# Substitutions in a three-helix minibinder against an HTH tetR-type domain-containing protein

## The target surface and the starting design

The target was an HTH tetR-type domain-containing protein. Proteins of this family are typically transcriptional regulators that bind DNA through a helix-turn-helix domain. The surface covered by the binder lay well away from the N-terminus. Its centre was a largely greasy helical stretch from Lys160 to Trp176, with Phe164, Ala165, Met169 and Trp172 prominent. Beside it ran a second helical stretch containing Met191, Phe192, Leu195 and Ile196. Loops at Phe154 to Asp158, at Arg182 and Tyr183, and at Met197 to Tyr199 framed the site, and Lys133 added positive charge at its margin.

Target sequence: MQRVRGTNKVLAANQRQKIIDVASRLMSEKGYKAATFQEIADKVGIHKSTIFHYFKNKEELLLAILRSSIEGSTERLTRLVEDTSLSPEEKLRAAIRTHLDLLVKYKDNVNVYNSELRFLSVEKRHGYLRKRKLYGHCIEHIVDELKKQNAGYFKGLDTKIVAFAILGMCNWVGRWYRENGRYTLKEIAEMFYRLIMPY

The binder was an 86-residue minibinder that met this surface with its first and third helices.

Starting binder sequence: SDEFFKILFPSFFAMFLEIAQFLEDEDGKPFDPSFFEELKKFFKKFKKDFLENFKKNPKNPPSPYYKFLHDFFIKFLKIVNDYYKK

Predicted structure:
Amino acid sequence: MQRVRGTNKVLAANQRQKIIDVASRLMSEKGYKAATFQEIADKVGIHKSTIFHYFKNKEELLLAILRSSIEGSTERLTRLVEDTSLSPEEKLRAAIRTHLDLLVKYKDNVNVYNSELRFLSVEKRHGYLRKRKLYGHCIEHIVDELKKQNAGYFKGLDTKIVAFAILGMCNWVGRWYRENGRYTLKEIAEMFYRLIMPY
Amino acid sequence: SDEFFKILFPSFFAMFLEIAQFLEDEDGKPFDPSFFEELKKFFKKFKKDFLENFKKNPKNPPSPYYKFLHDFFIKFLKIVNDYYKK
């Protein structure tokens, strides 16, 4: 009896991501050491042995949590950078908004990054940080385009320093932002754009 | 006006921390404590100047508000950029 292999591949990918999402929330709430495969399996609604089909150990699951958010985020920024219908100014405005949206979307993953990265081996940590640099390169690219369009933009400033300043300023929003607060993410993004860009 | 300051002022400080972490990670160059003290003095002066210029600010920030913040952003980046280039 032959199985439908394409359908099984989609179901396996969905299951893998569900495990990642639940694990991300648990590690964000209680930390790497306290989050167990048994508790993750219970919350997903699967047997613990099913988790081992996807992840050899908890370190591999931690790495998958971190990679899931950075790879998805980099994909979104790359589409923006490659959009030839946008001016560099429009790209920066959209990138700030997109980054803030991603901080909210991946809040658990960001919390895990901030507090649990130390549980990866040095080699895995370095591999993850290299992927994180790809995201930063998207912002660097937009800054470089701005400087090429107008030599007055960020005159005499290193493109990487400008890009990391923008990211750092935006990243702090994740520490205080509340959905029902005084400002929407759209409003915060516009305020930051006006601050970063000359009048 | 209180909410705007609460959003932007910590964001400026966080900007410094992100750049500092990047510079340490990229070049293996830890920050000199004296440079950190220089930045603290810069932020203290910025806060003083900001409050003196805008202590009667309207609820919504006007364009001169953004010009002042932009000038600060650029000055901060120049300080960090010059440190990084050394």
């Amino acid at each position: 009896m032959q199985r439908v292999r394409g359908t099984n591949k989609v179901l396996a990918a969905n299951q893998r991501q569900k495990i990642i999402d639940v694990a991300s929330r648990l590690m964000s709430e209680k930390g790497y050491k306290a989050a167990t495969f048994q508790e993750i399996a219970d919350k997903v609604g699967i047997h613990k042995s099913t988790i081992f089909h996807y992840f050899k150990n908890k370190e591999e699951l931690l790495l998958a949590i971190l990679r899931s958010s950075i790879e998805g985020s980099t994909e979104r920024l790359t589409r923006l950078v490659e959009d030839t219908s946008l001016s560099p100014e429009e790209k920066l405005r959209a990138a700030i908004r997109t980054h803030l949206d991603l901080l909210v979307k991946y809040k658990d993953n960001v919390n895990v990054y901030n507090s649990e990265l130390r549980f990866l081996s040095v080699e895995k940590r370095h591999g993850y940080l290299r992927k994180r640099k790809l995201y930063g390169h998207c912002i660097e690219h937009i800054v470089d385009e701005l400087k090429k369009q107008n030599a007055g933009y960020f005159k005499g400033l290193d493109t990487k320093i400008v890009a990391f300043a923008i990211l750092g300023m935006c990243n702090w929003v994740g520490r205080w932002y509340r959905e029902n607060g005084r400002y929407t993410l759209k409003e915060i993004a516009e305020m930051f754009y006006r601050l970063i860009m000359p009048y | 006006s209180d909410e705007f300051f609460k959003i932007l002022f910590p964001s400026f400080f966080a900007m410094f921390l992100e750049i500092a972490q990047f510079l340490e990670d990229e070049d293996g160059k830890p920050f000199d404590p004296s440079f950190f003290e220089e930045l603290k003095k810069f932020f203290k002066k910025f806060k003083k100047d900001f409050l003196e210029n805008f202590k009667k600010n309207p609820k919504n920030p006007p364009s001169p508000y953004y010009k002042f913040l932009h000038d600060f952003f650029i000055k901060f980046l120049k300080i960090v950029n010059d440190y990084y280039k050394k």

In the first helix, Ile7, Met15, Ile19 and Phe22 supplied greasy contacts, while Glu26 paired with the target's Lys133 and Lys160. In the third, Leu69, Phe73 and Leu77 packed against the target, and His70 and Asn81 hydrogen-bonded to its backbone. Structures and outcomes alike were computed, not measured. Each change in binding reflects how a structure prediction model rated the interface of that variant.

## Ile7Phe + Ala14Gly

The first round changed two positions on helix 1, Ile7Phe and Ala14Gly. Predicted binding was essentially unchanged, and the starting design was kept. Phe7 stayed against the target's Trp176 and Tyr183, just as Ile7 had. Gly14 lost most of the contact that Ala14 had made with Trp172, but binder residues Phe13 and Leu17 now packed on that tryptophan, and the backbone of Pro10 hydrogen-bonded to it. Binder Leu8 let go of Phe192. The gains and losses may simply have offset one another.

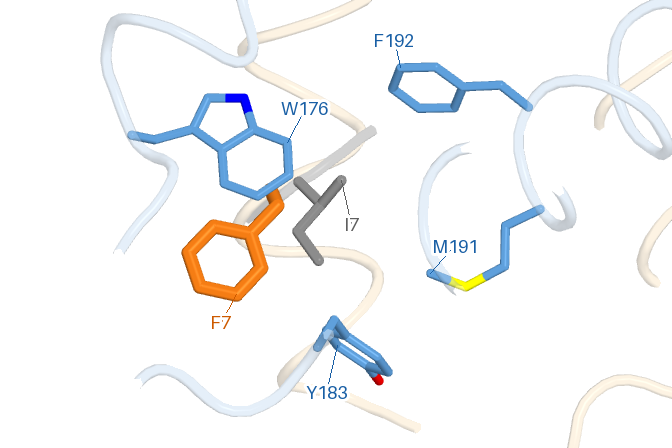
Close-up of Ile7Phe, with the old side chain in gray, the new one in orange and target residues Trp176, Tyr183, Met191 and Phe192 in blue. Throughout, dashed lines are the polar contacts of just the one model drawn; some don't hold up in repeat predictions, and the text doesn't count them.

## Ala14Ser + Leu69Glu + Tyr84Glu

The next round combined Ala14Ser on helix 1 with Leu69Glu and Tyr84Glu on helix 3. Predicted binding was far weaker, so the starting design remained the best design so far. Ser14 kept its packing on Trp172 and added a side-chain hydrogen bond to the backbone of Gly168. Glu69 still lay against Leu195, and Glu84 packed on Ile161, which Tyr84 had only grazed. Binder His70 lost its contact with Met197. A likely reason is that two negative charges now faced greasy target side chains, although the round does not separate the three substitutions.

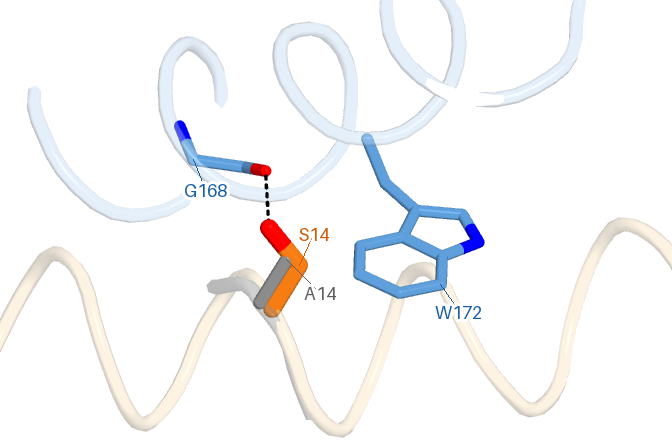
Close-up of Ala14Ser, with target residues Gly168 and Trp172.

## Pro10Thr + Glu18Asp + Ile74Glu

This round introduced Pro10Thr and Glu18Asp on helix 1 and Ile74Glu on helix 3. Predicted binding was far weaker, and the design was not carried forward. Before the change, Pro10 had packed on Trp172, Glu18 had rested on Gly168 and hydrogen-bonded to Asn171, and Ile74 had packed on Phe154. Afterwards the model could not place any of the three new side chains with confidence, so there are no new contacts to interpret. Putting a charge at position 74, where a greasy residue had met an aromatic one, may have contributed, but the blame cannot be assigned.

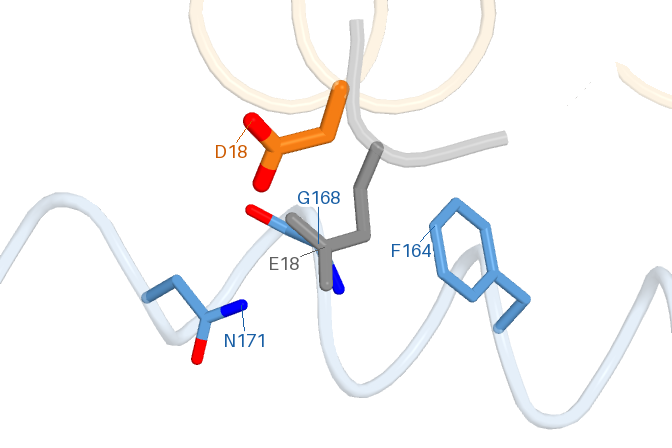
Close-up of Glu18Asp, with target residues Phe164, Gly168 and Asn171.

## Ile7Trp + Ser63Asp + His70Met

Ile7Trp, Ser63Asp and His70Met were tried together. Predicted binding was again far weaker than that of the starting design, which was retained. His70 had been one of the busiest residues in the interface: its side chain hydrogen-bonded to the backbone of Leu195 and Ile196 and packed on Met197 and Pro198. Ser63 had made only slight contact with Arg194. None of the replacements settled into a reliable predicted position. Methionine is a poor substitute for histidine in hydrogen bonding, which may explain part of the loss, but the larger Trp7 and the charged Asp63 remain possible causes too.

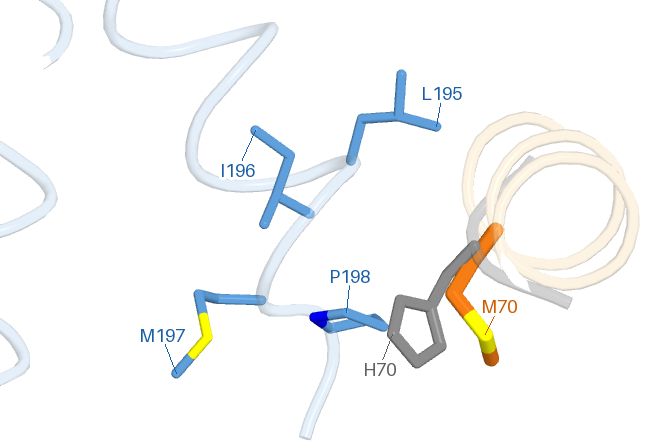
Close-up of His70Met, with target residues Leu195, Ile196, Met197 and Pro198.

## Met15Leu + Asn81Trp

With Met15Leu on helix 1 and Asn81Trp on helix 3, predicted binding was weaker, and the starting design stayed in place. Leu15 reproduced the contacts of Met15 with Ala165 and Met169. Position 81 changed more. The side chain of Asn81 had hydrogen-bonded to the backbone of Gly156 and Asp158 while packing on Leu157 and Ile161; Trp81 packed on Asp158 and Ile161 but made neither hydrogen bond. Binder Ile19 also lost its contact with Phe164. The lost polar contacts at position 81 are the more plausible cause, since Leu15 kept its neighbours.

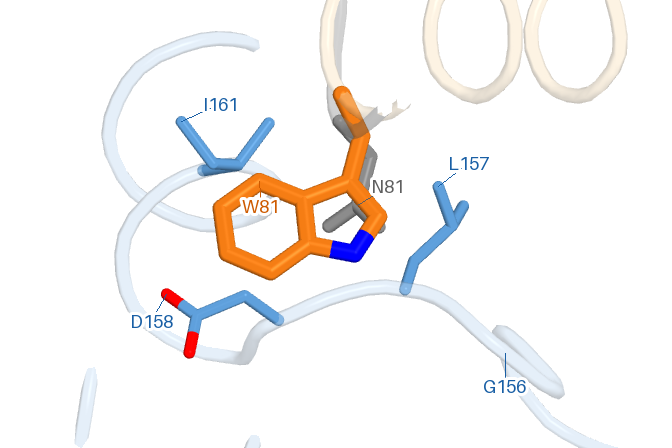
Close-up of Asn81Trp, with target residues Gly156, Leu157, Asp158 and Ile161.

## Glu18Phe + Ile19Met

Two adjacent helix 1 residues were replaced, Glu18Phe and Ile19Met. Predicted binding was stronger, and this variant became the best design so far. Phe18 gave up the hydrogen bond of Glu18 to Asn171 but packed on Gly168, Asn171 and Trp172. Met19 kept Phe164 and Ala165 and reached Ile161 as well. Elsewhere, binder Phe22 gained Leu167 and Asp27 formed a salt bridge with Lys160. On the debit side, Leu8 lost Leu195, and Glu26 came close to the like-charged Glu140. The broader greasy contact probably helped, though the pair was never split.

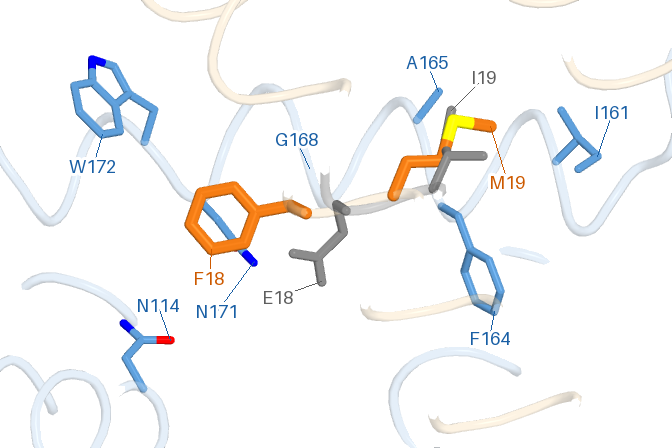
Close-up of Glu18Phe and Ile19Met, with target residues Asn114, Ile161, Phe164, Ala165, Gly168, Asn171 and Trp172.

## Pro10Asp + Ala14Gly + Phe22Met

Building on that design, this round added Pro10Asp, Ala14Gly and Phe22Met, all on helix 1. Predicted binding was stronger once more, and all three were carried forward. Taken singly, the new side chains did less than the old: Asp10 and Gly14 only grazed Trp172, and Met22 kept Phe164 but lost Leu167. The gains came from their neighbours. Binder Phe13 and Leu17 packed on Trp172, as they had when Ala14Gly was first tried, and Phe12 reached Met169. Ile7 lost Phe192, and Phe18 lost Asn171 and Trp172. The small Gly14 may have given Phe13 and Leu17 better access to the tryptophan, but the round does not isolate it.

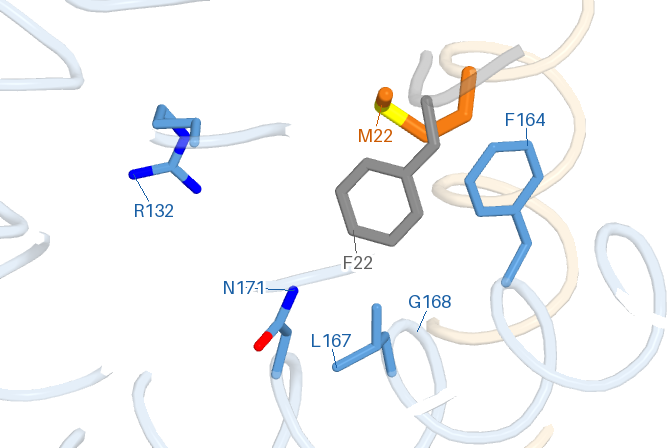
Close-up of Phe22Met, with target residues Arg132, Phe164, Leu167, Gly168 and Asn171.

## Asp10Gln + Ser11Ala + Lys59Asn

Asp10Gln and Ser11Ala on helix 1 were joined by Lys59Asn in a loop. Predicted binding was weaker, and the previous design was kept. Gln10 looked like an improvement in isolation, with a side-chain hydrogen bond to Trp172 and packing on Trp172 and Trp176. Ala11, however, kept Phe192 and lost Met169. Lys59 had packed on Arg182 and Tyr183, with its backbone hydrogen-bonded to Tyr183, and Asn59 held no steady contact at all. Three other contacts disappeared: Phe12 with Met169, Asp27 with Lys160, and Leu77 with Ile161. These losses may have outweighed what Gln10 gained.

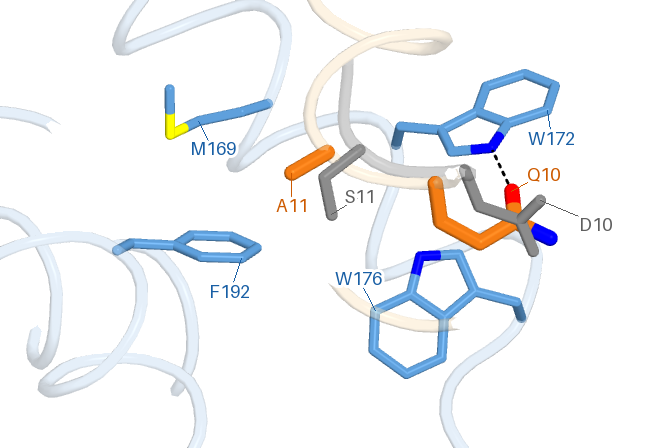
Close-up of Ser11Ala and Asp10Gln, with target residues Met169, Trp172, Trp176 and Phe192.

## Asp27Glu + Asp32Thr + Lys67Gln

Asp27Glu on helix 1, Asp32Thr in a loop and Lys67Gln on helix 3 made up the next round. Predicted binding was stronger, and the trio entered the best design so far. Glu27 kept the salt bridge of Asp27 with Lys160 and also packed along that lysine, as its longer side chain would allow. Position 32 had no steady contact with the target before or after, while Gln67 merely grazed Tyr199, on which Lys67 had packed. Binder Tyr84 gained Asp158, Phe12 lost Met169, and Glu26 lost its salt bridge with Lys160. The contacts point to Glu27 but do not prove its role.

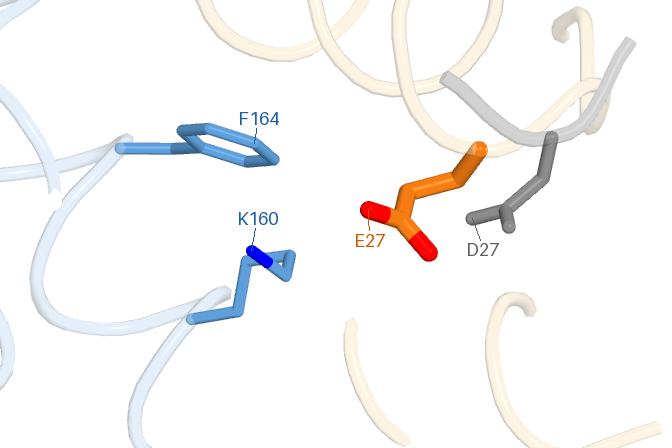
Close-up of Asp27Glu, with target residues Lys160 and Phe164.

## Ile7Phe + Phe18Glu

Ile7Phe returned, now with Phe18Glu. Predicted binding was about the same, so the best design so far did not change. In this background Ile7 packed on Trp176, Tyr183 and Met191; Phe7 kept all three and added Ile188 and Phe192. Glu18 exchanged Phe164 and Leu167 for Asn171 and Trp172, kept Gly168, and formed a salt bridge with Arg175. Binder Phe13 lost Trp172, Leu23 lost Ile161, and the backbone hydrogen bond from Lys59 to Tyr183 was gone. Meanwhile the backbone of Asp10 hydrogen-bonded to Trp172, Met15 reached Gly168, and Met22 regained Leu167. Charge pairing may have compensated for the greasy contact given up at position 18.

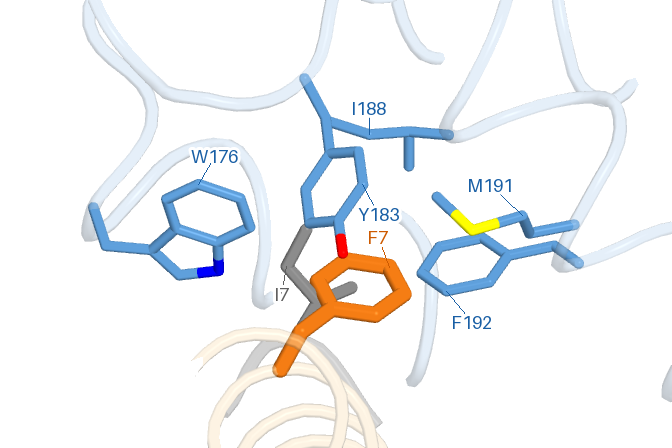
Close-up of Ile7Phe, with target residues Trp176, Tyr183, Ile188, Met191 and Phe192.

## Glu3Pro + Ile7Phe + Glu26Gln

This round paired Ile7Phe with Glu3Pro and Glu26Gln, all on helix 1. Predicted binding showed no clear change, and the existing design was retained. Phe7 made the same wider set of contacts as in the previous round. Pro3 only brushed Tyr183, where Glu3 had touched Arg182 and Tyr183 just as lightly. Gln26 packed on Lys133 and Phe164 exactly as Glu26 had, and binder Phe12 gained Met169. Since Glu26 no longer formed a salt bridge in this background, removing its charge may have cost little.

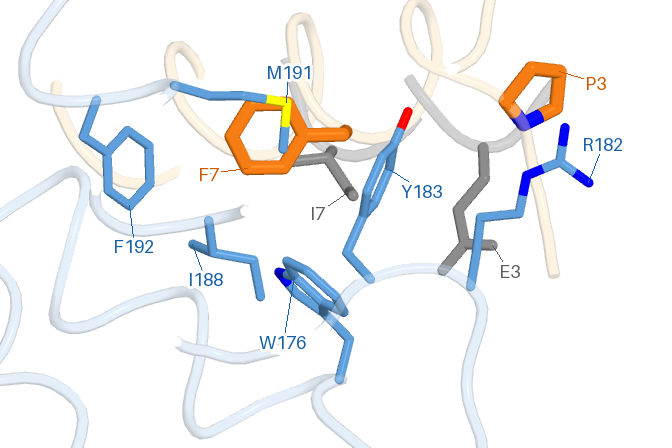
Close-up of Ile7Phe and Glu3Pro, with target residues Trp176, Arg182, Tyr183, Ile188, Met191 and Phe192.

## Ile7Phe + Phe18Glu + Leu23Met

Leu23Met was added to the pair Ile7Phe and Phe18Glu. Predicted binding was level with the best design so far, which stayed as it was. Phe7 and Glu18 behaved as they had together before, including the salt bridge between Glu18 and Arg175. Met23 kept Phe164 but not Ile161, a contact that Leu23 had also lost when the pair was tried alone. Binder Asn81 no longer hydrogen-bonded to the backbone of Gly156. Leucine and methionine are both greasy, which may be why the exchange made little difference.

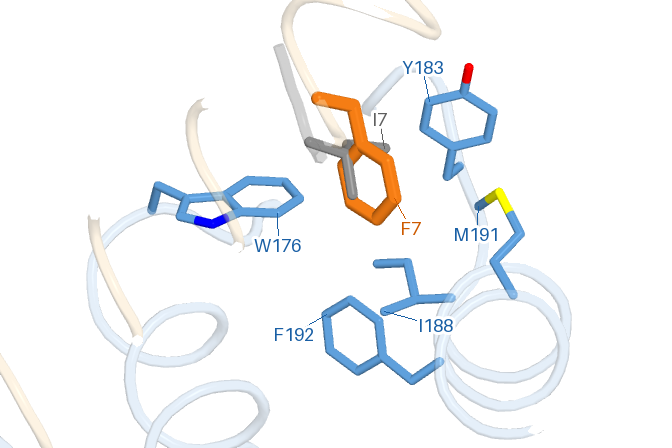
Close-up of Ile7Phe, with target residues Trp176, Tyr183, Ile188, Met191 and Phe192.

## Phe16Val + Glu26Gln + Val80Ile

Phe16Val and Glu26Gln on helix 1 were combined with Val80Ile on helix 3. Predicted binding was much the same, and nothing was carried forward. Position 16 had no steady contact with the target in either form. Gln26 again kept Lys133 and Phe164. Ile80 packed on Ile161, which Val80 had barely reached, as might be expected of a slightly larger greasy side chain. Binder Ile7 lost Met191, which may have cancelled that small gain.

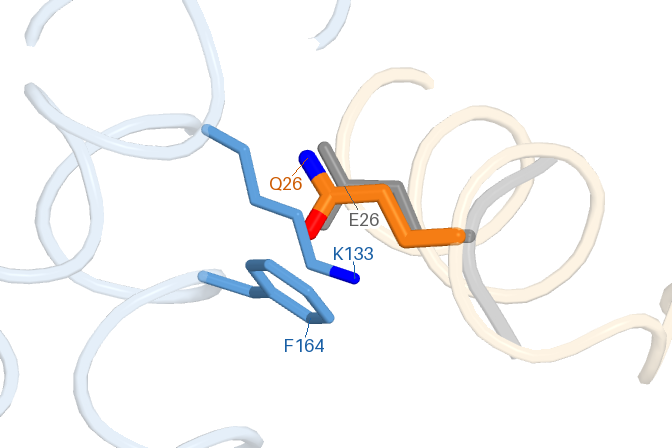
Close-up of Glu26Gln, with target residues Lys133 and Phe164.

## Ile7Phe + Phe18Glu + Tyr84Lys

Here Ile7Phe and Phe18Glu were accompanied by Tyr84Lys on helix 3. Predicted binding was weaker, and the best design so far was kept. The first two substitutions made their familiar contacts. Tyr84 had packed on Asp158 and Ile161, but Lys84 kept only Ile161. Binder Glu27 also lost both its packing on Lys160 and its salt bridge with it, while Glu26 moved onto that lysine. Because the same pair without Tyr84Lys had left predicted binding unchanged, the drop points to position 84, perhaps through the loss of the aromatic side chain.

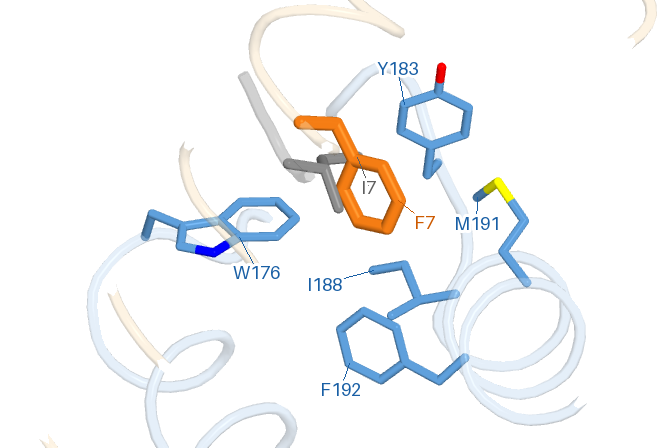
Close-up of Ile7Phe, with target residues Trp176, Tyr183, Ile188, Met191 and Phe192.

## Glu3Pro + Phe68Val + Leu69Met

Glu3Pro was tried with Phe68Val and Leu69Met on helix 3. Predicted binding was about equal, and the best design so far was left unaltered. Pro3 now packed on Arg182 and Tyr183. Position 68 made no steady contact before or after, and Met69 held Leu195 as Leu69 had. Binder Phe12 gained Met169 and Pro62 gained Met191, whereas Lys59 lost its backbone hydrogen bond to Tyr183 and Ile74 lost Phe154. Met69 is still greasy, consistent with its contact surviving.

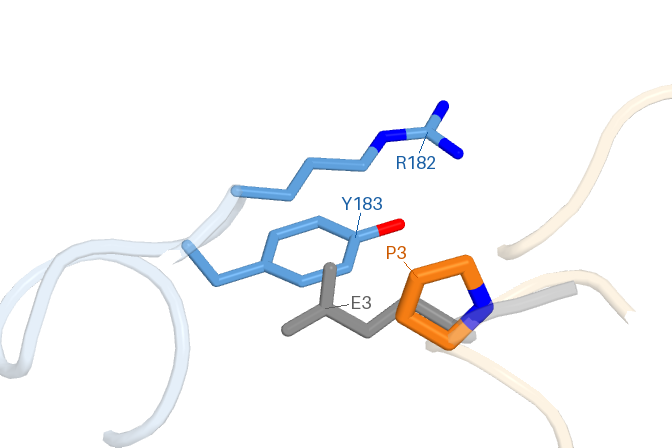
Close-up of Glu3Pro, with target residues Arg182 and Tyr183.

## The final design

The best design overall was the one reached with Asp27Glu, Asp32Thr and Lys67Gln. It also carried Glu18Phe, Ile19Met, Pro10Asp, Ala14Gly and Phe22Met, and its predicted binding was far stronger than that of the starting design.

Final binder sequence: SDEFFKILFDSFFGMFLFMAQMLEDEEGKPFTPSFFEELKKFFKKFKKDFLENFKKNPKNPPSPYYQFLHDFFIKFLKIVNDYYKK

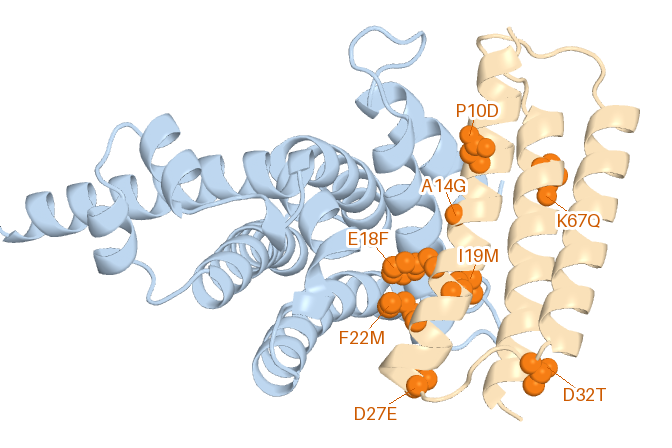
The whole final complex, with the target in pale blue, the binder in pale orange and the side chains that differ from the start as orange spheres.

## What this target wants from a binder

The predictions favored a first helix that is greasy where it crosses the target's central helical stretch. Met19, Met22 and Leu23 met Phe164, and Phe13 and Leu17 met Trp172. Gly14 accompanied this arrangement, but it was never tested alone. Phe18 arrived with a gain, yet Glu18 later performed about equally well alongside Phe7, so position 18 appears to accept either greasy contact or pairing with Arg175. At position 7, isoleucine sufficed; phenylalanine touched more of the target without a predicted benefit.

At the Lys160 edge, an acidic residue at position 27 was favored, glutamate over aspartate if the contacts are a fair guide. Position 26 tolerated glutamine once Glu27 was present. Lys59 seems worth keeping near Arg182 and Tyr183, though its replacement was tested only in company.

On the third helix, the predictions favored a greasy residue at position 69 against Leu195, and probably at position 74 against Phe154. They also favored His70 and Asn81, whose side chains hydrogen-bonded to the target's backbone, and Tyr84 beside Asp158 and Ile161. Phe73, Leu77 and Lys85 kept useful-looking contacts, the last a salt bridge with Asp158, but they were never varied.

The changes to avoid, on this evidence, are acidic residues at positions 69, 74 and 84, lysine at 84, and replacements at 70 or 81 that give up hydrogen bonds to the target's backbone. Most of these warnings come from substitutions made together, so they are best treated as leads to test singly. Added contacts alone were not a dependable guide to stronger predicted binding.